A nanobody against an anti-sigma factor antagonist from Succinivibrionaceae

An aspartate on a strand, with leucines and a phenylalanine for company, made an unusual landmark: a negative charge at the edge of a greasy patch. It belonged to our target, an anti-sigma factor antagonist from Succinivibrionaceae, or possibly one domain of that protein. None of the binders here was made or tested, so every structure and every effect on binding is a prediction.

The target sequence: MQVTTSKLENKTLFAIDGRIDATTAPQLENTMLGKTQEASEAVLVDFSNVEYISSAGLRTMLKLAKLCNSKKLALRLFGLKPNVLEVFKVSGFSGIIKINADLNEALSSL

The starting nanobody, 113 residues long: QVQLQESGGGLVQPGGSLRLSCAASGTFSKLNTLGWYRQAPGKERELVASIYPPVAGAYAESVEGRFTISRDNVKNTLYLQMNSLKPEDTAMYYCRDKKDGSWGQGTQVTVSS

Backbone model:
Amino acid sequence: MQVTTSKLENKTLFAIDGRIDATTAPQLENTMLGKTQEASEAVLVDFSNVEYISSAGLRTMLKLAKLCNSKKLALRLFGLKPNVLEVFKVSGFSGIIKINADLNEALSSL
Amino acid sequence: QVQLQESGGGLVQPGGSLRLSCAASGTFSKLNTLGWYRQAPGKERELVASIYPPVAGAYAESVEGRFTISRDNVKNTLYLQMNSLKPEDTAMYYCRDKKDGSWGQGTQVTVSS
């Protein structure tokens, strides 16, 4: 699993590649929460190369959402594959975390 | 799988400019995210810039404001315009289609006085 951090204008973009499970979630959490301390306007998360997410991964995304809320930053996930999106829906996380089909929709929702 | 060939690297003085090119053996999908990466000796390969469809550019903090990613769909080519080059930009540069996951051989950029 790899996570990359980029700037898109004044927004922070994380791109995740691979599996988010109990063994990979701690590194993902440390990177995203650390970089989000320095973020402004919005945090965008590219899920297009995420193959799998476990309950540990969902907790990590919830921690990110809590941090963004406390800093008054918008949070948008996008590009979720059908199997990953279903995990968010079944777990009720799609009602808590804003999810868009692609980057353009995420940006338009801001 | 698209085969990728990087070019345009070279030796340049600090503050100089280069434009890297990435030619594809097939047509880049207008829906794919493309990127430039670099690897300095003894370091891991790092993301430099990505272009999201249709033209949204995202940049590593270290190059924001100095580098510009773009694509030419007619020539089927991805570009990286590098301005205000610094010695720390010295690396082998690679292009990538993020959907296919393949890597080219790279093009060397050396920034030295």
């Amino acid at each position: 699993m790899q996570v990359t951090t980029s700037k898109l204008e004044n927004k922070t973009l994380f791109a995740i590649d691979g599996r988010i499970d109990a063994t990979t979630a701690p590194q993902l959490e440390n990177t995203m929460l650390g970089k989000t301390q320095e973020a402004s306007e919005a945090v965008l998360v590219d899920f297009s190369n995420v193959e799998y997410i476990s309950s540990a991964g969902l907790r990590t995304m919830l921690k990110l959402a809590k941090l963004c809320n406390s800093k008054k930053l918008a949070l948008r996930l996008f590009g979720l594959k059908p199997n990953v999106l279903e995990v968010f829906k079944v777990s009720g996380f799609s009602g808590i975390i804003k999810i868009n089909a692609d980057l353009n929709e995420a940006l338009s929702s801001l | 799988q698209v085969q990728l060939q990087e070019s345009g690297g070279g030796l340049v003085q600090p503050g100089g400019s280069l434009r890297l090119s990435c030619a594809a053996s097939g047509t880049f999908s207008k829906l794919n995210t493309l990127g430039w990466y670099r690897q300095a000796p003894g370091k891991e390969r790092e993301l430099v810039a990505s272009i999201y469809p249709p033209v949204a550019g995202a940049y590593a903090e270290s190059v924001e404001g100095r580098f510009t990613i773009s694509r030419d769909n007619v020539k089927n080519t991805l570009y990286l315009q590098m301005n205000s080059l610094k010695p720390e930009d010295t690396a082998m540069y690679y292009c990538r289609d993020k959907k296919d996951g393949s890597w080219g051989q790279g093009t060397q950029v050396t920034v030295s006085s």

Residues are numbered sequentially along each chain, not by an antibody scheme. In the starting model, the binder's CDR2 loop made most of the contacts, lying against target residues that included Leu8, Leu13, Phe78, Leu103 and that aspartate, Asp46. Each variant was compared with the reference, meaning the best design up to that point.

We begin in CDR2 with G57P. The binder's Gly57 had only grazed the target's Lys7 and Leu8. Predicted binding was weaker. The proline just brushed Leu8, and its neighbours shifted: Ala58 stopped packing against Leu8, and Tyr59 traded its backbone hydrogen bond with the target's Lys7 for one with Ser6. The binder's Lys98 gained a salt bridge to Asp46, but that was not enough. Proline restricts the backbone far more than glycine does, which may have strained the loop.

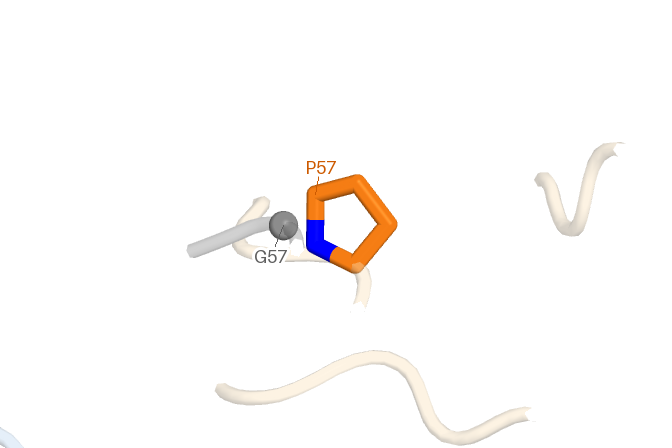
G57P, with no target residue near enough to draw; in the close-ups, the old side chain is gray, the new one orange and target residues blue. The close-ups each come from a single predicted structure, whose polar contacts are dashed; the text goes by what most predictions agree on, which may be fewer bonds.

Next door, A58T replaced an alanine that rested against the target's Leu8. The modelled interaction got much weaker, and the nanobody could no longer be placed with confidence. Threonine adds a branch and a hydroxyl, which this version of the loop perhaps could not accommodate, though no reliable contacts were available to show it.

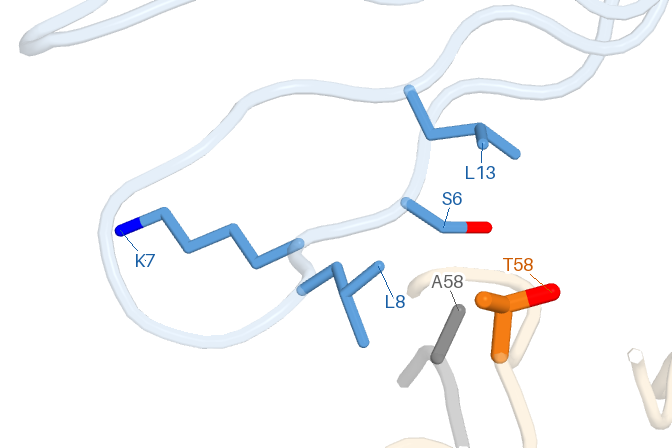
A58T, with the target's Ser6, Lys7, Leu8 and Leu13.

Y52L changed a CDR2 residue with two jobs. Tyr52 lay against the target's Leu13, Asp46, Phe78 and Leu103, and it also hydrogen-bonded to Asp46. This variant was expected to be a far weaker binder, with no dependable bound arrangement. Leucine is greasy, but it is shorter than tyrosine and has nothing to offer a carboxylate.

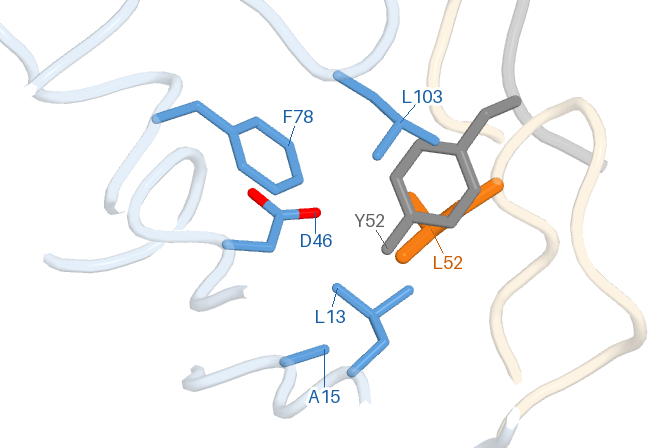
Y52L, with the target's Leu13, Ala15, Asp46, Phe78 and Leu103.

Y52V put a small, branched side chain in place of the same ring and its bond to Asp46. By the score it was greatly inferior, and its position on the target was uncertain. Valine would presumably leave much of the ring's space empty.

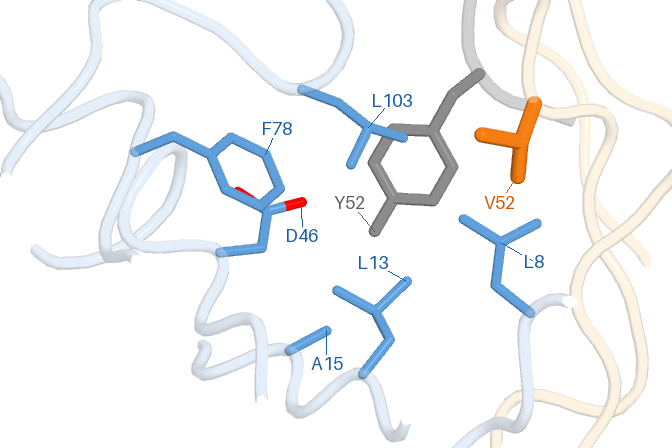
Y52V, with the target's Leu8, Leu13, Ala15, Asp46, Phe78 and Leu103.

With Y52N, the tyrosine on that mixed patch gave way to a polar amide. Predicted binding fell sharply, and no convincing complex emerged. Asparagine can donate a hydrogen bond, but it probably lacked both the reach for Asp46 and the surface to cover the leucines.

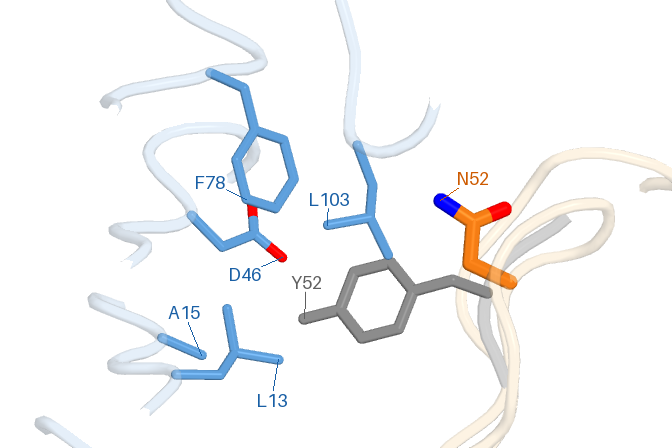
Y52N laid onto the reference's pose, with the target's Leu13, Ala15, Asp46, Phe78 and Leu103.

Y52H offered a different aromatic ring to the residues around Tyr52, along with a possible donor for Asp46. The modelled interaction was again far weaker, without a trustworthy placement. Histidine is smaller and more polar, so having a ring and a donor was apparently not sufficient.

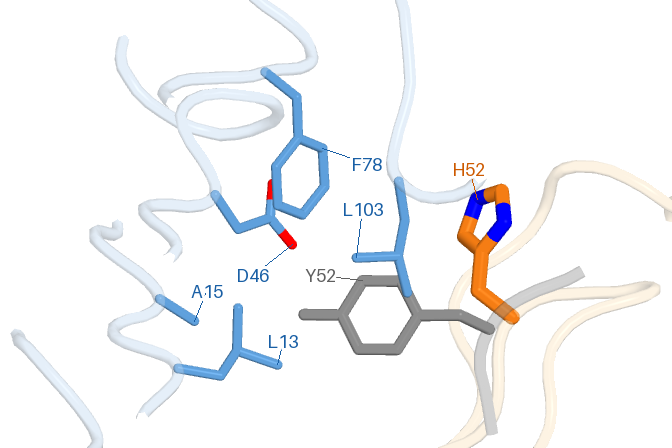
Y52H laid onto the reference's pose, with the target's Leu13, Ala15, Asp46, Phe78 and Leu103.

Y52I set a branched hydrocarbon where the tyrosine had met the leucines, Phe78 and Asp46. It too was expected to bind much more weakly, and the model did not settle on a binding mode. Taken together, these substitutions suggested that the site needed tyrosine's particular combination of a broad ring and a hydroxyl at its far end.

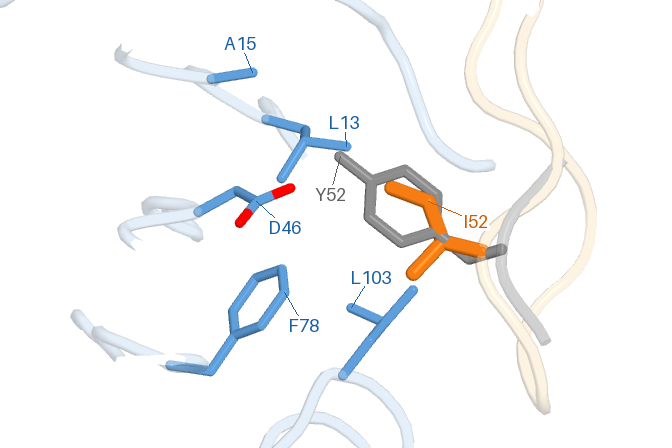
Y52I laid onto the reference's pose, with the target's Leu13, Ala15, Asp46, Phe78 and Leu103.

The next variant carried K30S, A56I and K98R, one mutation in each CDR. Lys30 had no steady contact with the target, Ala56 lightly touched Leu8 and Leu103, and Lys98 skimmed Ala15 and Asn49. Predicted binding was stronger, and this became the reference. Ser30 still made no lasting contact, but Ile56 packed against both leucines, and Arg98 formed salt bridges with the target's Asp17 and Asp46. The framework's Tyr37 gained a hydrogen bond to Asp17. Meanwhile, Ala58 came away from Leu8, and Tyr59 moved its backbone bond from Lys7 to Ser6. A larger hydrophobic side chain suits a pair of leucines, and arginine's broad charged tip suits neighbouring aspartates. Both were plausible contributors, but because the mutations arrived together, none could be given the credit.

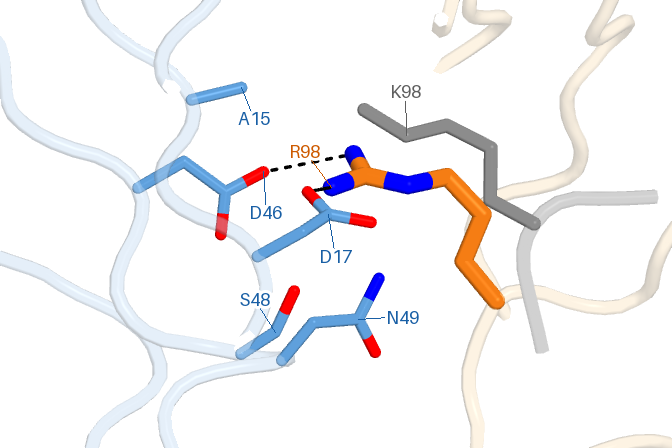
K98R, with the target's Ala15, Asp17, Asp46, Ser48 and Asn49.

On this new reference, P54T altered a CDR2 proline that made only glancing contact with the target's Asn104. The modelled interaction got much weaker. Threonine touched Asn104 just as lightly, but two backbone hydrogen bonds disappeared, from the binder's Pro53 to Asn104 and from its Tyr59 to Ser6. The proline had probably been holding the loop in shape, a job that its own slight contact would never have revealed.

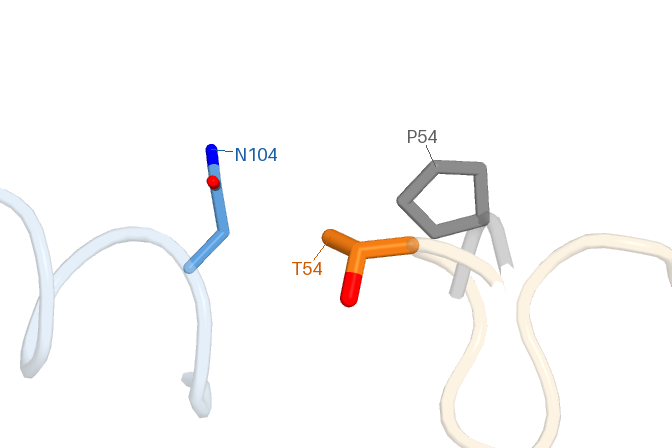
P54T, with the target's Asn104.

A58D placed a negative charge where the binder's alanine now lay in light contact with the target's Ser6 and Leu13. The variant was far inferior by the score and had no reliable pose. A likely reason was the cost of taking a carboxylate out of water and setting it beside a leucine.

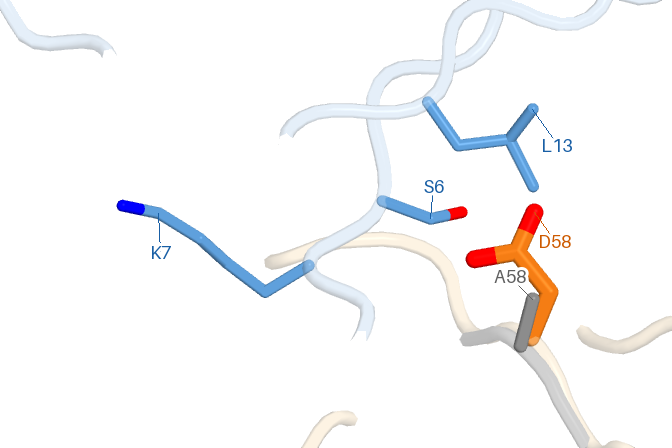
A58D laid onto the reference's pose, with the target's Ser6, Lys7 and Leu13.

Y52L then returned, this time alongside Ser30, Ile56 and Arg98. Tyr52 had still been covering Leu13, Phe78 and Leu103 while packing against Asp46 and bonding to it. Once more, predicted binding was far weaker and the placement doubtful. The added contacts elsewhere evidently could not stand in for the tyrosine.

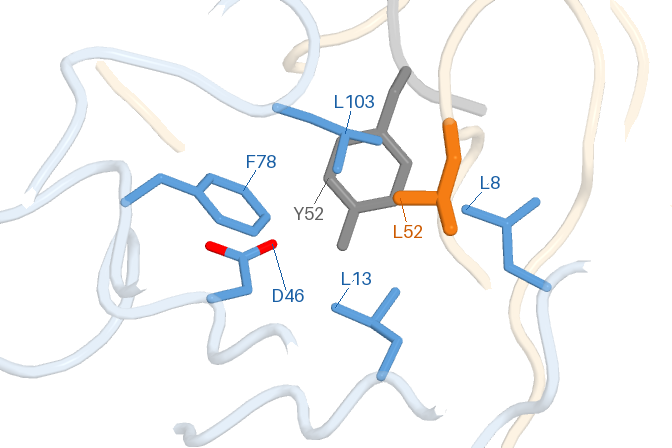
Y52L in the newer background, with the target's Leu8, Leu13, Asp46, Phe78 and Leu103.

P53G, P54G and Y59V came together in CDR2. Pro53 had made a backbone hydrogen bond to the target's Asn104, Pro54 had grazed that same residue, and Tyr59 had bonded through its backbone to Ser6. The combination was expected to be a much weaker binder, and it yielded no credible complex. Swapping consecutive prolines for glycines could have left the loop too floppy, but the loss of the Tyr59 ring might also have mattered, and the effects could not be separated.

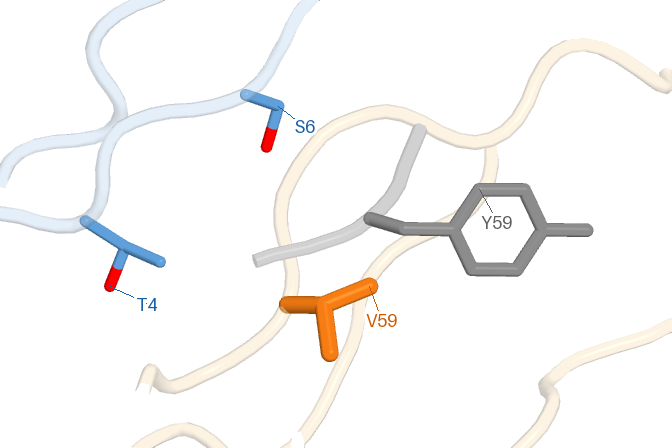
Y59V, with the target's Thr4 and Ser6.

A58V enlarged the alanine that had been brushing the target's Ser6 and Leu13, this time with hydrocarbon alone. The modelled interaction got stronger, and Val58 was carried into the reference. It packed against Ser6 and Leu8, suggesting that this background had room for a compact, branched side chain where alanine had fallen short.

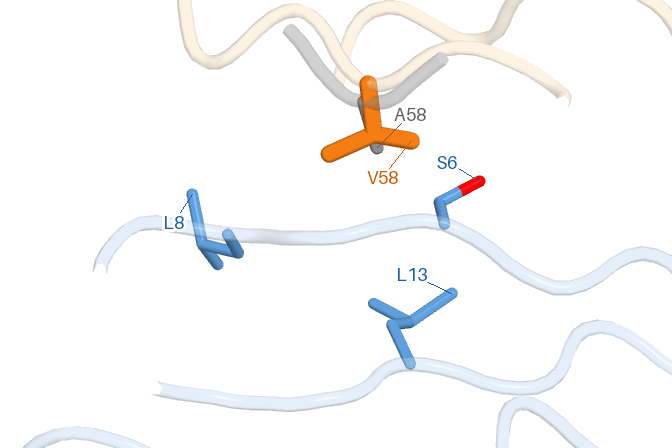
A58V, with the target's Ser6, Leu8 and Leu13.

I56P exchanged the binder's isoleucine, nestled against the target's Leu8 and Leu103, for a proline. Predicted binding dropped steeply, leaving the bound geometry unresolved. Proline would reach less far toward the leucines and would also constrain the backbone, and either could have been responsible.

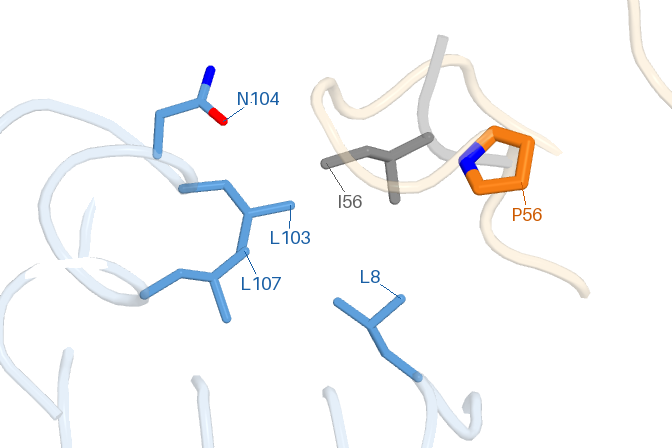
I56P laid onto the reference's pose, with the target's Leu8, Leu103, Asn104 and Leu107.

V58S substituted a small polar residue for the valine packed against the target's Ser6 and Leu8. By the score, it was far inferior. Serine made only faint contact with Ser6 and Leu13, and the framework's Glu61 lost its packing against the target's Thr5. The side chain was probably too small to fill the space, leaving a hydroxyl in fairly greasy surroundings with little to compensate.

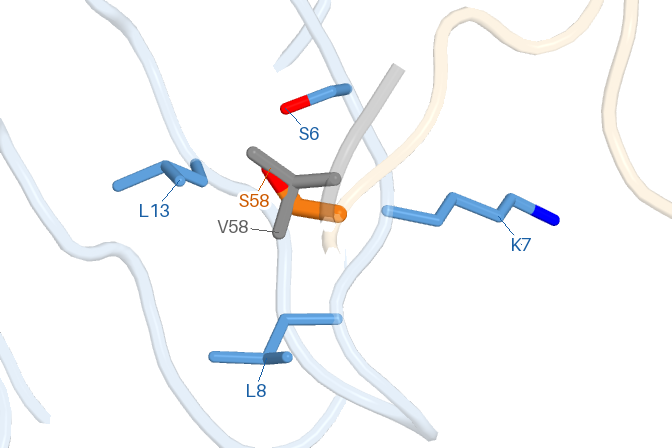
V58S, with the target's Ser6, Lys7, Leu8 and Leu13.

V58T kept the branched shape of that valine, which lay on Ser6 and Leu8, while turning one methyl into a hydroxyl. This variant was expected to be a stronger binder, and it became the reference. Thr58 packed against the target's Leu13. Its branch may have supplied the bulk that serine lacked, although the contacts did not explain its advantage over valine. Remember that threonine at this very position had been heavily unfavourable in the starting design. The two threonine variants differed only by K30S, A56I and K98R, so the value of Thr58 depended on one or more of those mutations.

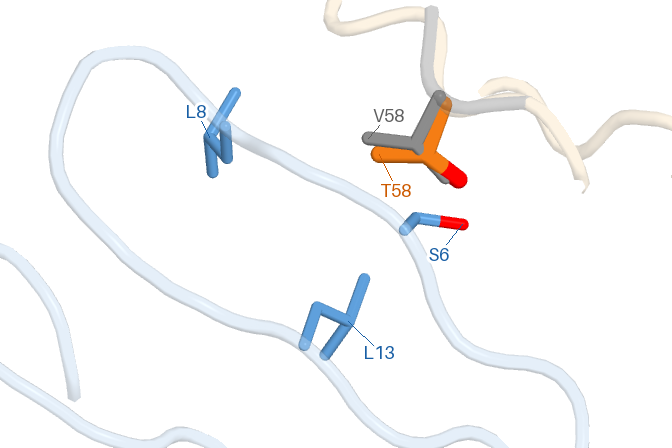
V58T, with the target's Ser6, Leu8 and Leu13.

That was the best design overall, carrying K30S, A56I, A58T and K98R. Its predicted binding was far stronger than that of the start, and its interface was modelled with confidence.

The final sequence: QVQLQESGGGLVQPGGSLRLSCAASGTFSSLNTLGWYRQAPGKERELVASIYPPVIGTYAESVEGRFTISRDNVKNTLYLQMNSLKPEDTAMYYCRDRKDGSWGQGTQVTVSS

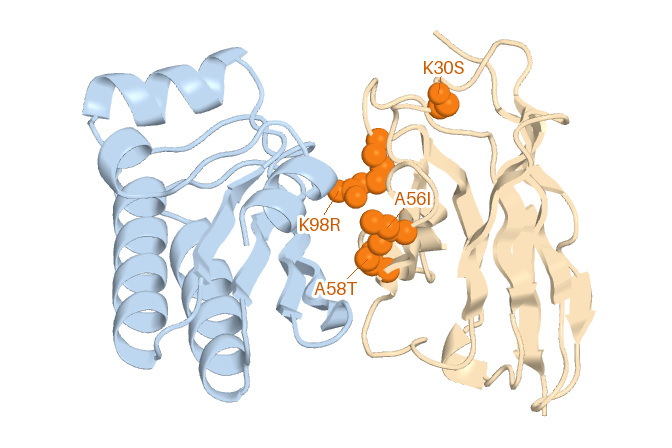
The whole final complex, with the target pale blue, the binder pale orange and the side chains that differ from the start as orange spheres.

So what did this target want? Above all, the predictions favoured tyrosine at binder position 52, with its ring against Leu13, Phe78 and Leu103 and a hydrogen bond to Asp46. They favoured a compact, branched, uncharged residue at 58, preferably threonine, once the rest of the loop's setting allowed it. The best design also had a hydrophobic isoleucine at 56 against Leu8 and Leu103, and arginine at 98, though those two were introduced together.

Positive charge faced the target's aspartates in the final model. Arg98 paired with Asp46 and hydrogen-bonded to Asn49, while Arg96 and Tyr37 engaged Asp17. The backbones of Pro53 and Tyr59 held the target's Asn104 and Ser6. The framework contributed too, with Glu44 bonding to the target's Gln2, Leu47 resting on Thr4, and Glu61 meeting Thr5 and Lys35, although these binder positions were never varied.

The predictions argued against smaller side chains at 52, aspartate or serine at 58, and new prolines at 56 or 57. They favoured leaving the existing CDR2 prolines in place, particularly Pro54, which seemed to matter more for the shape of the loop than for anything it touched.